# Minibinder edits against a Verrucomicrobiaceae HAD family phosphatase

The surface covered on this target, a HAD family phosphatase from Verrucomicrobiaceae, combined helices and loops, with hydrophobic patches bordered by charged side chains. An 81-residue minibinder lay across it using two helices. All structures and outcomes here were computed predictions, and none was measured at the bench.

Target sequence: MKKAKQLLEGAKAILFDMDGVLVDSEPMHERSIVALSAELGEAITSKEVLDSFKGAPEFIMGRRLQEMYPASGLDAEQIIRRKGDLYEGMFDQVSLLPGVLDFLKQSKANGLRFALATSANRFTQELSFSGHGLAPWFEAIVTGEDITRGKPDPEPYLLAASKLGIAPEDCVVIEDSLNGVRSGKAAGCKVIAITGTFPRIILSELGPDLIIDGFSELLFPKDTAQTKRESAALGKIA

Starting binder sequence: MSDEEREDQAAIDRALKLMLTEIDIQKDVVRYFQEELDAAIAAGSSEEAIAAKRDRVDFERAELALLKAEYDYFKAKYGSQ

Predicted starting complex, target first:
């Protein structure tokens, strides 16, 4: 019944993935690549971006666009830099996933500490956080530049736990990807998988400790007596 | 087939498509590091530099093999007929 509550009460820290967990950044990445392709020659469609670039490392994105637009005269590094500039111009379009702030507030009030482990580079991570004031919640931020081996290797989550000074077995990883779930498990963490990128039935094959459809499943309602006291404290308005 | 079963299969199909995209991207990752290795050999780089680049290629090929095995497993178990 309350696996989620027991899991979180047993933990000292939460180690978050960024994309698909805290922020819904995919539309912004799609728009930046669509805009970039228009500058390089002819805009590709959002469907083509999803089919050919979703999840791609920047050096692959830049290389593919260079190959697709040889007449642009730009090399892969120049294309990557231009994509970053376009992404920066879209900083206010990053959305939080529903319930993230309430979950951070509840978890902090219960003494949990936070780290981030993202495959994104620092520039992208900082821009994705900027519109929502997320950075002050996190004591440690691990980005792609900080690691040698990415997910599914345990290194990102081991490093995040290490930066908090907390043993991995006392950490809960929250992830939306197959490689991320594997990474958290390999690090020795408890793992909560959130649906969205992958459906529940596929995530279940990796054996996460819990699967949720959204952060509302991790929010525990206030005591009914507490709710009544709060309503009474607001007074009688007529 | 119920509407719920259709939506579940559609979500599975999208996940399988994403896995194929990841495989395609990883093929380019392998190609990129293979080209770096080949260039280092052709340039007569140090044995240490060549070994490090070969280790990176081996790592990325292992990742590609994992992604393919994962797709094959999920396709066989959950893929539409």
């Amino acid at each position: 019944m309350k696996k989620a509550k027991q899991l979180l009460e047993g933990a000292k820290a939460i180690l978050f993935d960024m994309d698909g967990v805290l922020v819904d950044s995919e539309p912004m990445h799609e728009r930046s690549i669509v805009a970039l392709s228009a500058e390089l020659g002819e805009a590709i469609t959002s469907k083509e971006v999803l089919d050919s670039f979703k999840g791609a490392p920047e050096f692959i994105m830049g290389r593919r666009l260079q190959e697709m637009y040889p007449a642009s005269g730009l090399d892969a590094e120049q294309i990557i830099r231009r994509k970053g500039d376009l992404y920066e111009g879209m900083f206010d379009q990053v959305s939080l996933l529903p319930g993230v702030l309430d979950f951070l507030k509840q978890s902090k009030a219960n003494g949990l500490r936070f780290a981030l482990a993202t495959s994104a580079n620092r520039f992208t991570q900082e821009l994705s956080f900027s519109g929502h004031g997320l950075a002050p919640w996190f004591e440690a931020i691990v980005t792609g530049e900080d690691i040698t081996r990415g997910k599914p290797d345990p290194e990102p989550y081991l490093l995040a736990a290490s930066k908090l000074g907390i043993a991995p077995e006392d950490c809960v990883v929250i992830e939306d990807s197959l490689n991320g779930v594997r990474s958290g498990k390999a690090a020795g963490c408890k793992v909560i998988a959130i649906t969205g990128t992958f459906p529940r039935i596929i995530l279940s094959e990796l054996g996460p400790d819990l699967i949720i459809d959204g952060f509302s499943e991790l929010l525990f309602p206030k005591d009914t007596a507490q709710t009544k006291r709060e309503s009474a404290a607001l007074g009688k308005i007529a | 087939m119920s509407d719920e079963e259709r939506e579940d299969q559609a979500a599975i199909d999208r996940a399988l498509k994403l896995m194929l995209t990841e495989i395609d991207i990883q093929k380019d990752v392998v190609r990129y590091f293979q080209e770096e290795l080949d260039a280092a050999i052709a340039a007569g780089s140090s044995e240490e530099a060549i070994a490090a680049k070969r280790d990176r290629v081996d790592f990325e090929r292992a990742e590609l093999a994992l992604l393919k095995a994962e797709y094959d497993y999920f396709k066989a178990k959950y893929g539409s007929q």

The binder's first helix ran from target F198, P199 and I201 to target F59, I60, R63 and R64. Its second helix met target R149, R182 and E205. Each round edited the incumbent, the best design up to that point, and was compared with it.

## Round 1: I12A

I12A, in the first helix, left the modelled interface about the same, so the starting design remained the incumbent. Isoleucine had rested against target I201, whereas the smaller alanine only grazed target P199, I201 and I202. That hydrophobic contact appeared dispensable.

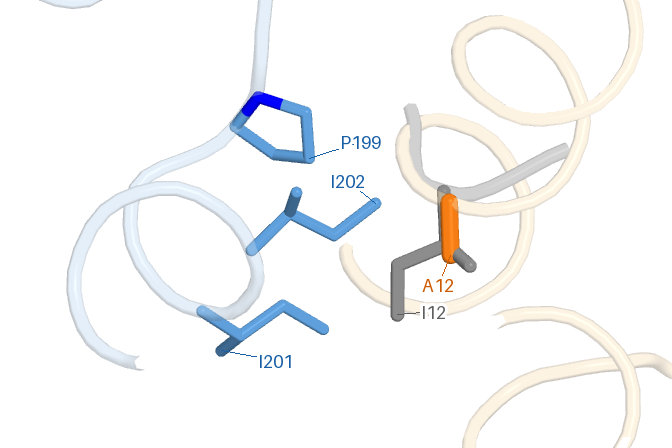
I12A beside target P199, I201 and I202, with the old side chain in gray, the new one in orange and target residues in blue. In every panel, a dashed line is a polar contact in that particular model; the text follows the consensus of the predictions, so the two can differ.

## Round 2: D8Q, T21N and E22I

With D8Q, T21N and E22I in the first helix, the modelled interface improved, and all three edits were carried forward. Q8 brushed target I201, where aspartate had made no lasting contact. N21, like threonine, lay against target D51 and hydrogen-bonded to its backbone. I22 lost the glutamate's faint contact with target F198.

These small shifts did not explain the gain. Removing two negative charges may have helped, but no edit was tested alone.

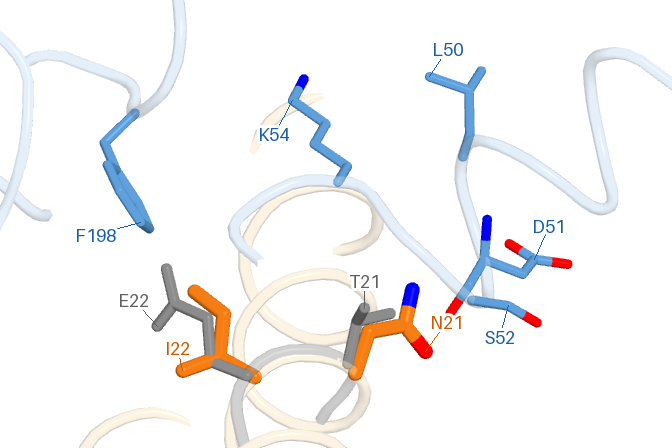
T21N and E22I with target L50, D51, S52, K54 and F198.

## Round 3: M19Y, E35L and F74Y

M19Y and E35L in the first helix, together with F74Y in the second, made the modelled interface deteriorate sharply, and the incumbent stayed. Binder M19 and F74 had both pressed against target I202, and neither tyrosine did. Y19 lay against target L178 and F198, while Y74 kept only target E205. Leucine at 35 gave up the salt bridge to target R63. Binder A11 also parted from target P199, and binder Y73 no longer packed against target E205.

The larger, more polar tyrosines may have fitted poorly around target I202, though their effect could not be separated from the lost charge pair.

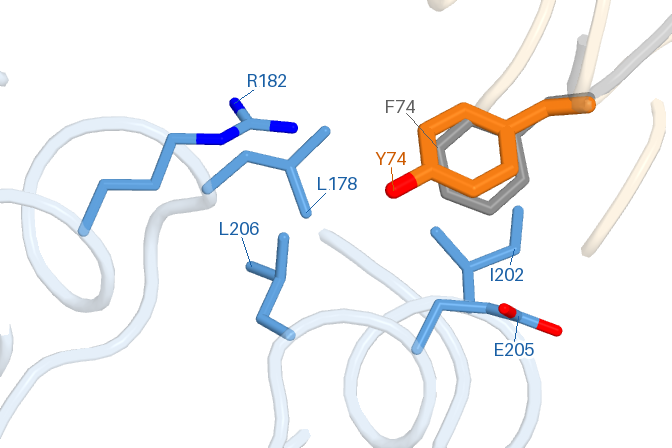
F74Y among target L178, R182, I202, E205 and L206.

## Round 4: I22Q and E70D

Pairing I22Q in the first helix with E70D in the second improved the modelled interface and gave a new incumbent. Neither residue at 22 held a steady contact, and the shorter aspartate at 70 preserved the salt bridge to target R182. Elsewhere, binder V29 settled against target P57, and binder L66 against target R182.

A shorter acid might have let the binder sit closer, or glutamine might have suited an unburied site better. The pair shared the credit.

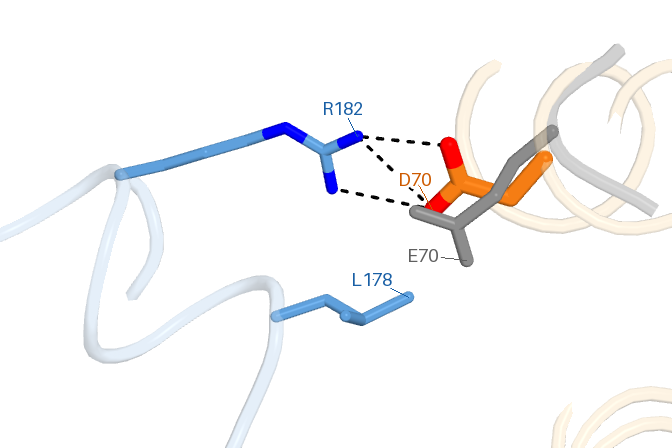
E70D next to target L178 and R182.

## Round 5: E63V

E63V, alone in the second helix, improved the modelled interface and was kept. Glutamate had hydrogen-bonded to target N179, while valine only skimmed target P152 and N179. One turn along the helix, binder L66 gained packing against target P152.

Giving up a hydrogen bond was therefore compatible with a gain. A compact nonpolar residue plausibly avoided the cost of partly burying a charge and let its neighbour approach the proline.

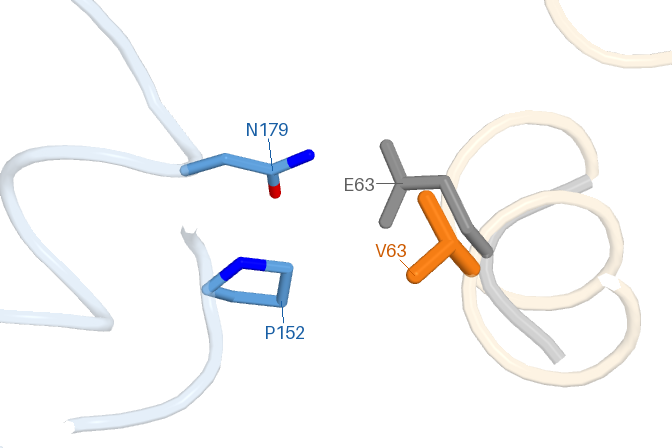
E63V facing target P152 and N179.

## Round 6: N21I, Q22F and D70W

After N21I, Q22F and D70W, the modelled interface held level, and the edits were set aside. In the first helix, I21 exchanged the backbone hydrogen bond to target D51 for packing, and F22 leaned on target F198, which glutamine had hardly reached. In the second, W70 replaced the salt bridge with packing across target L178, N179, R182 and L206. Binder L18 and V63 also closed on target K54 and P152, respectively. The added nonpolar contact may simply have offset the lost polar bonds.

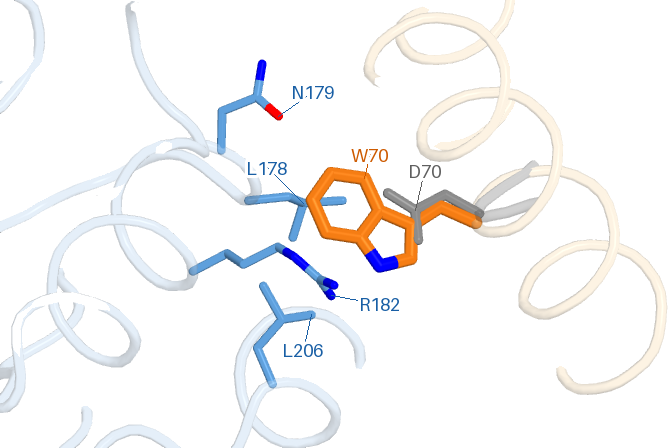
D70W with target L178, N179, R182 and L206.

## Round 7: Y32Q

The first-helix edit Y32Q made no appreciable difference to the modelled interface and was not retained. Glutamine kept the tyrosine's contact with target F59 and added a hydrogen bond to target R63. Binder R31 also came to rest against that arginine, while binder V29 left target P57. An aromatic ring seemed unnecessary at 32.

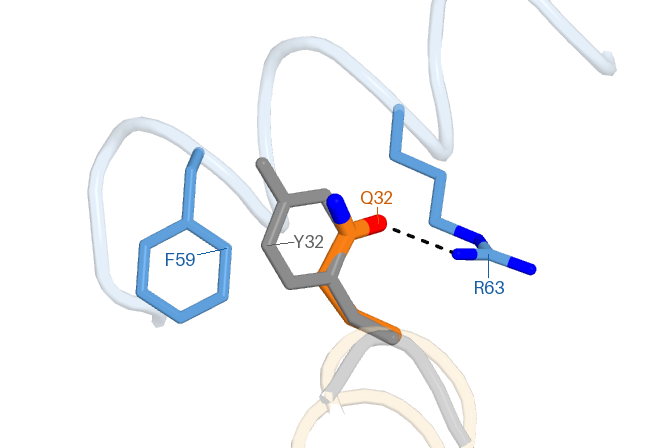
Y32Q alongside target F59 and R63.

## Round 8: I25K and D55A

I25K and D55A produced a modelled interface on a par with the incumbent, which stayed. In the first helix, isoleucine had contacted target A56 alone. Lysine also stretched along target S52, F53 and K54, hydrogen-bonding to the backbone of the last. In the second helix, alanine lost the aspartate's marginal contact with target R149. The lysine's wider reach brought no net benefit, perhaps because a charged group is costly to take out of water.

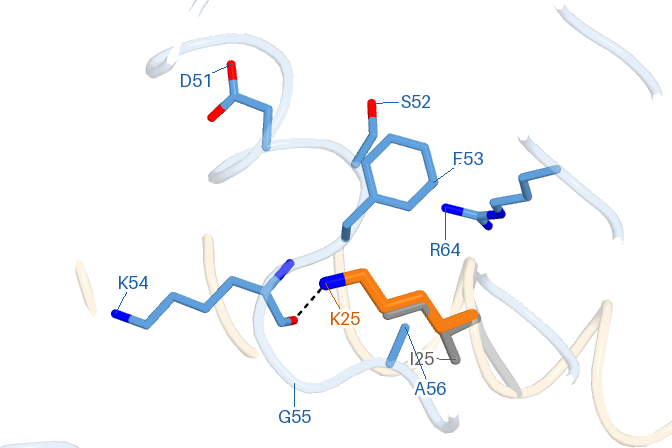
I25K with target residues D51 through A56, and R64.

## Round 9: D70T

With D70T in the second helix, the modelled interface was essentially unchanged, so aspartate stayed. Threonine replaced the salt bridge to target R182 with a hydrogen bond and packing, and binder V63 drew against target P152. As the tryptophan variant had suggested, this arginine did not appear to need an acidic partner.

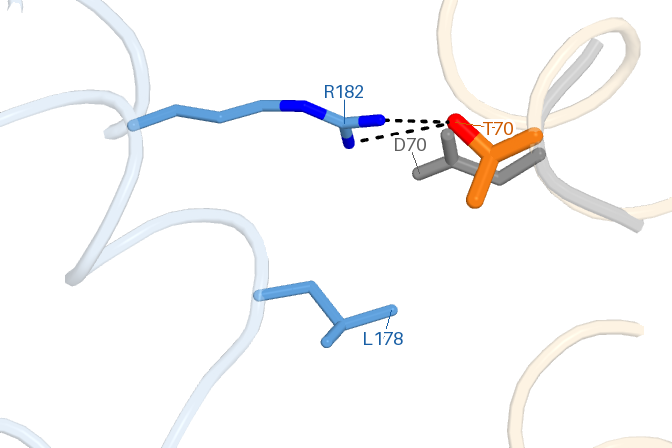
D70T near target L178 and R182.

## Round 10: I25L, F59R and Y78R

Under I25L, F59R and Y78R, the modelled interface deteriorated, and none was kept. Leucine preserved the first helix's contact with target A56. In the second helix, binder F59 had lain against target R149 and D153. Arginine there lost the latter and, although it hydrogen-bonded to the backbone of target T148, set its positive charge against target R149. R78 lost the tyrosine's packing with target I201 and E205 and its hydrogen bond to that glutamate. Binder D70 gained contact with target L178.

Repulsion at 59 and the lost contacts at 78 were the likelier causes, though neither was isolated.

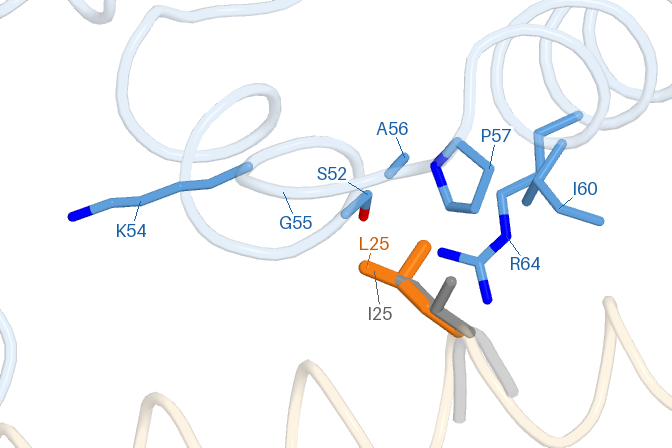
I25L amid target S52, K54, G55, A56, P57, I60 and R64.

## Round 11: K77R

K77R, near the end of the second helix, neither improved the modelled interface nor made it deteriorate, and lysine remained. Both side chains formed a salt bridge with target E205, suggesting that either positive group served.

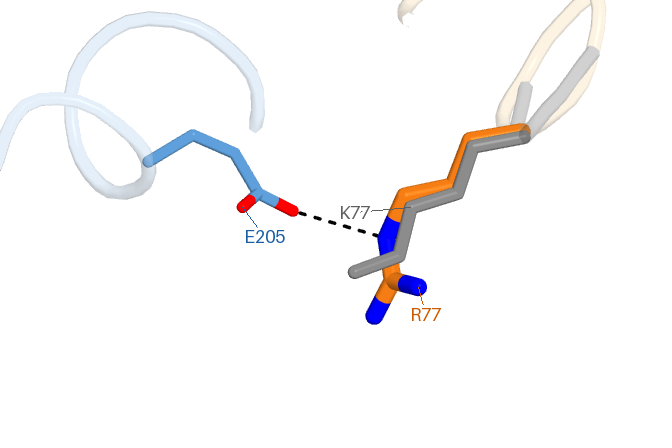
K77R opposite target E205.

## Round 12: Q8H and L66I

Q8H and L66I left the modelled interface much as it was and were dropped. In the first helix, histidine made fuller contact with target I201 than glutamine had, though binder A11 lost target P199. In the second, leucine had nestled against target P152 and R182, whereas isoleucine, branched nearer the backbone, only brushed these and target N179. Gains and losses may have cancelled.

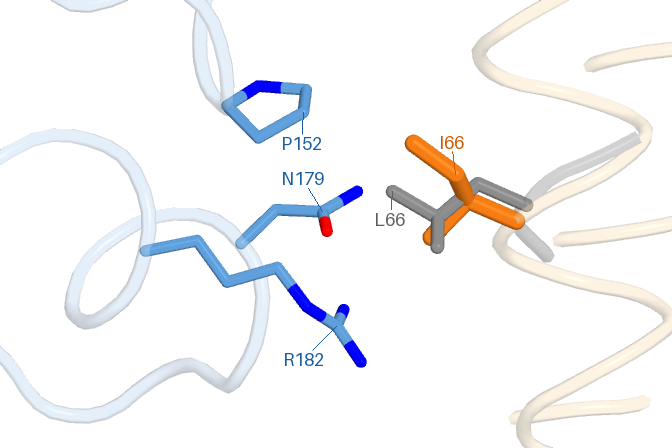
L66I beside target P152, N179 and R182.

## Round 13: K17E

Reversing a first-helix charge with K17E had little effect on the modelled interface, and the incumbent stood. Lysine had sat close to the similarly charged target K47, while glutamate found no stable partner. The apparent repulsion was probably minor, as it can be between flexible surface side chains.

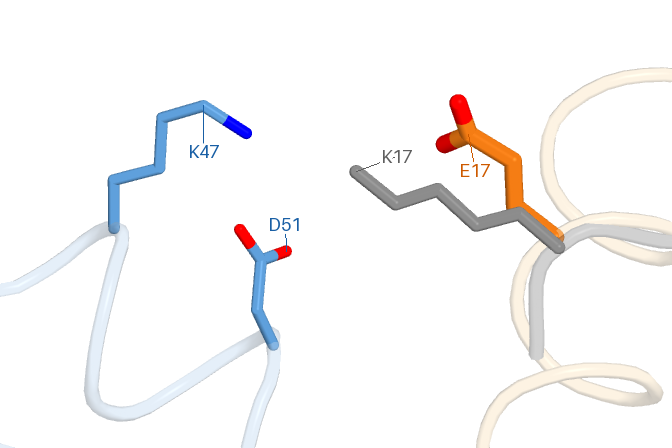
K17E with target K47 and D51.

## Round 14: N21V, D24S and K27E

The first-helix edits N21V, D24S and K27E gave a comparable modelled interface and were not adopted. Valine lay against target D51 without the asparagine's hydrogen bond. Serine kept the backbone hydrogen bond to target R64 and replaced the salt bridge with another hydrogen bond. Position 27 had no steady contact either way.

Binder L18 and V63 gained packing with target K54 and P152, while binder V29 left target P57 and binder R31 moved away from target R63. These exchanges seemed to balance.

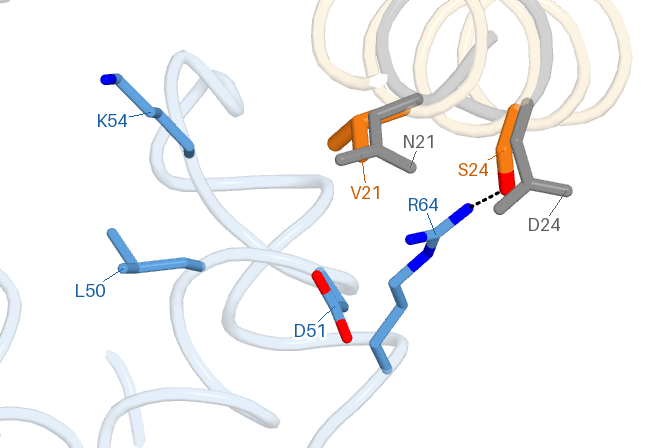
N21V and D24S near target L50, D51, K54 and R64.

## Round 15: Y32V and L67E

Following Y32V and L67E, the modelled interface stayed level, and the incumbent was retained. In the first helix, valine kept the contact with target F59 and added target R63, again suggesting tolerance at 32. In the second, glutamate hydrogen-bonded to target N179, which leucine had scarcely reached, and binder V63 settled on target P152. As at position 63, a bond to this asparagine brought no evident advantage.

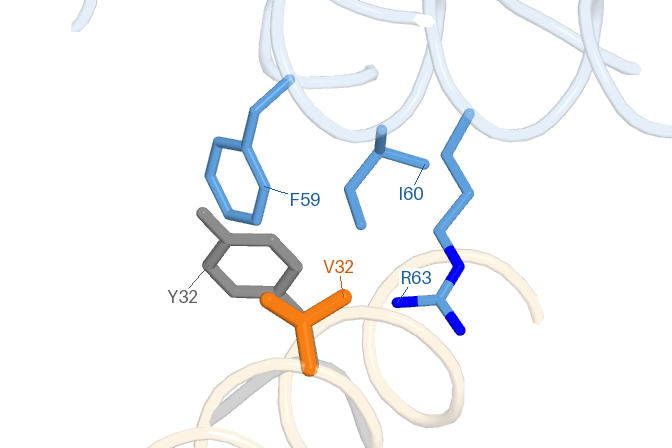
Y32V against target F59, I60 and R63.

## Round 16: R56D

R56D reversed a charge in the second helix with no clear change in the modelled interface, so arginine stayed. Both residues only grazed target T148, consistent with a peripheral position. Binder F33 lost its packing against target F59 at no apparent cost.

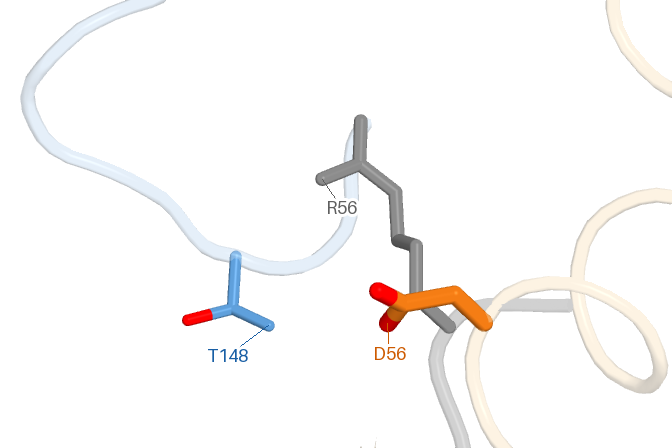
R56D next to target T148.

## Round 17: D24E

Lengthening a first-helix acid with D24E left the modelled interface roughly equal, and the edit was not taken forward. Aspartate had held target R64 through a salt bridge and a backbone hydrogen bond, whereas glutamate hardly met it. The contacts did not explain this tolerance, although binder D28 also paired with that arginine.

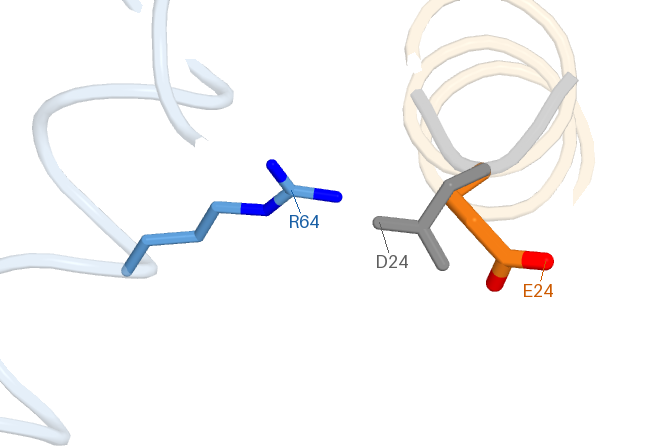
D24E beside target R64.

## The design with D8Q, T21N, E22Q, E63V and E70D

The best design overall was the incumbent from round 5, which combined the edits of rounds 2, 4 and 5, with position 22 passing through isoleucine to glutamine. Its modelled interface was greatly improved over the start and was predicted with confidence.

Final binder sequence: MSDEEREQQAAIDRALKLMLNQIDIQKDVVRYFQEELDAAIAAGSSEEAIAAKRDRVDFERAVLALLKADYDYFKAKYGSQ

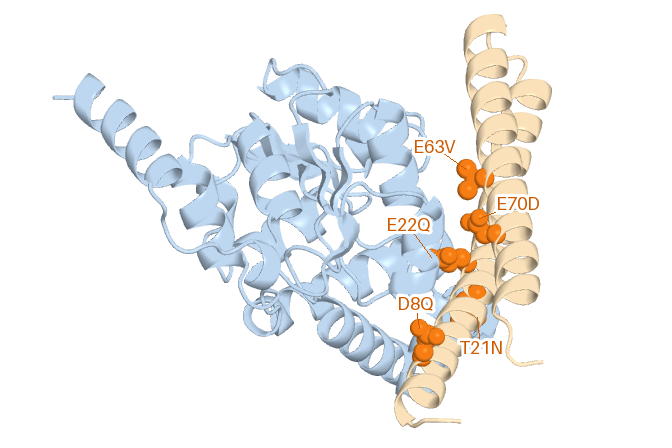
The final complex, with the target in pale blue, the binder in pale orange and side chains that differ from the start as orange spheres.

## What the predictions favored against this target

The predictions favored nonpolar side chains on two target patches. Binder A15, L18, M19, F74 and Y78 covered target F198, I201 and I202, while binder V29, Y32 and F33 gathered around target F59. Between the patches, binder F59 lay on target R149 and binder L66 on target P152. Valine was preferred to glutamate at binder position 63, the only gain traced to a single edit.

Complementary charges lined the edges, with acids at binder 28 and 35 facing target R64 and R63, and lysine or arginine at 77 facing target E205. Target R182 accepted aspartate or threonine at binder 70, and tryptophan in combination with other edits. Binder positions 12, 17, 24, 32 and 56 also tolerated substitution, and extra contacts alone did not ensure improvement.

The changes to avoid, each tested only as a group, were tyrosines at binder 19 and 74 with loss of the acid at 35, and arginines replacing the aromatics at binder 59 and 78 alongside I25L. Overall, the predictions favored keeping target I202 covered by nonpolar side chains, those two aromatics in place and positive charge away from target R149.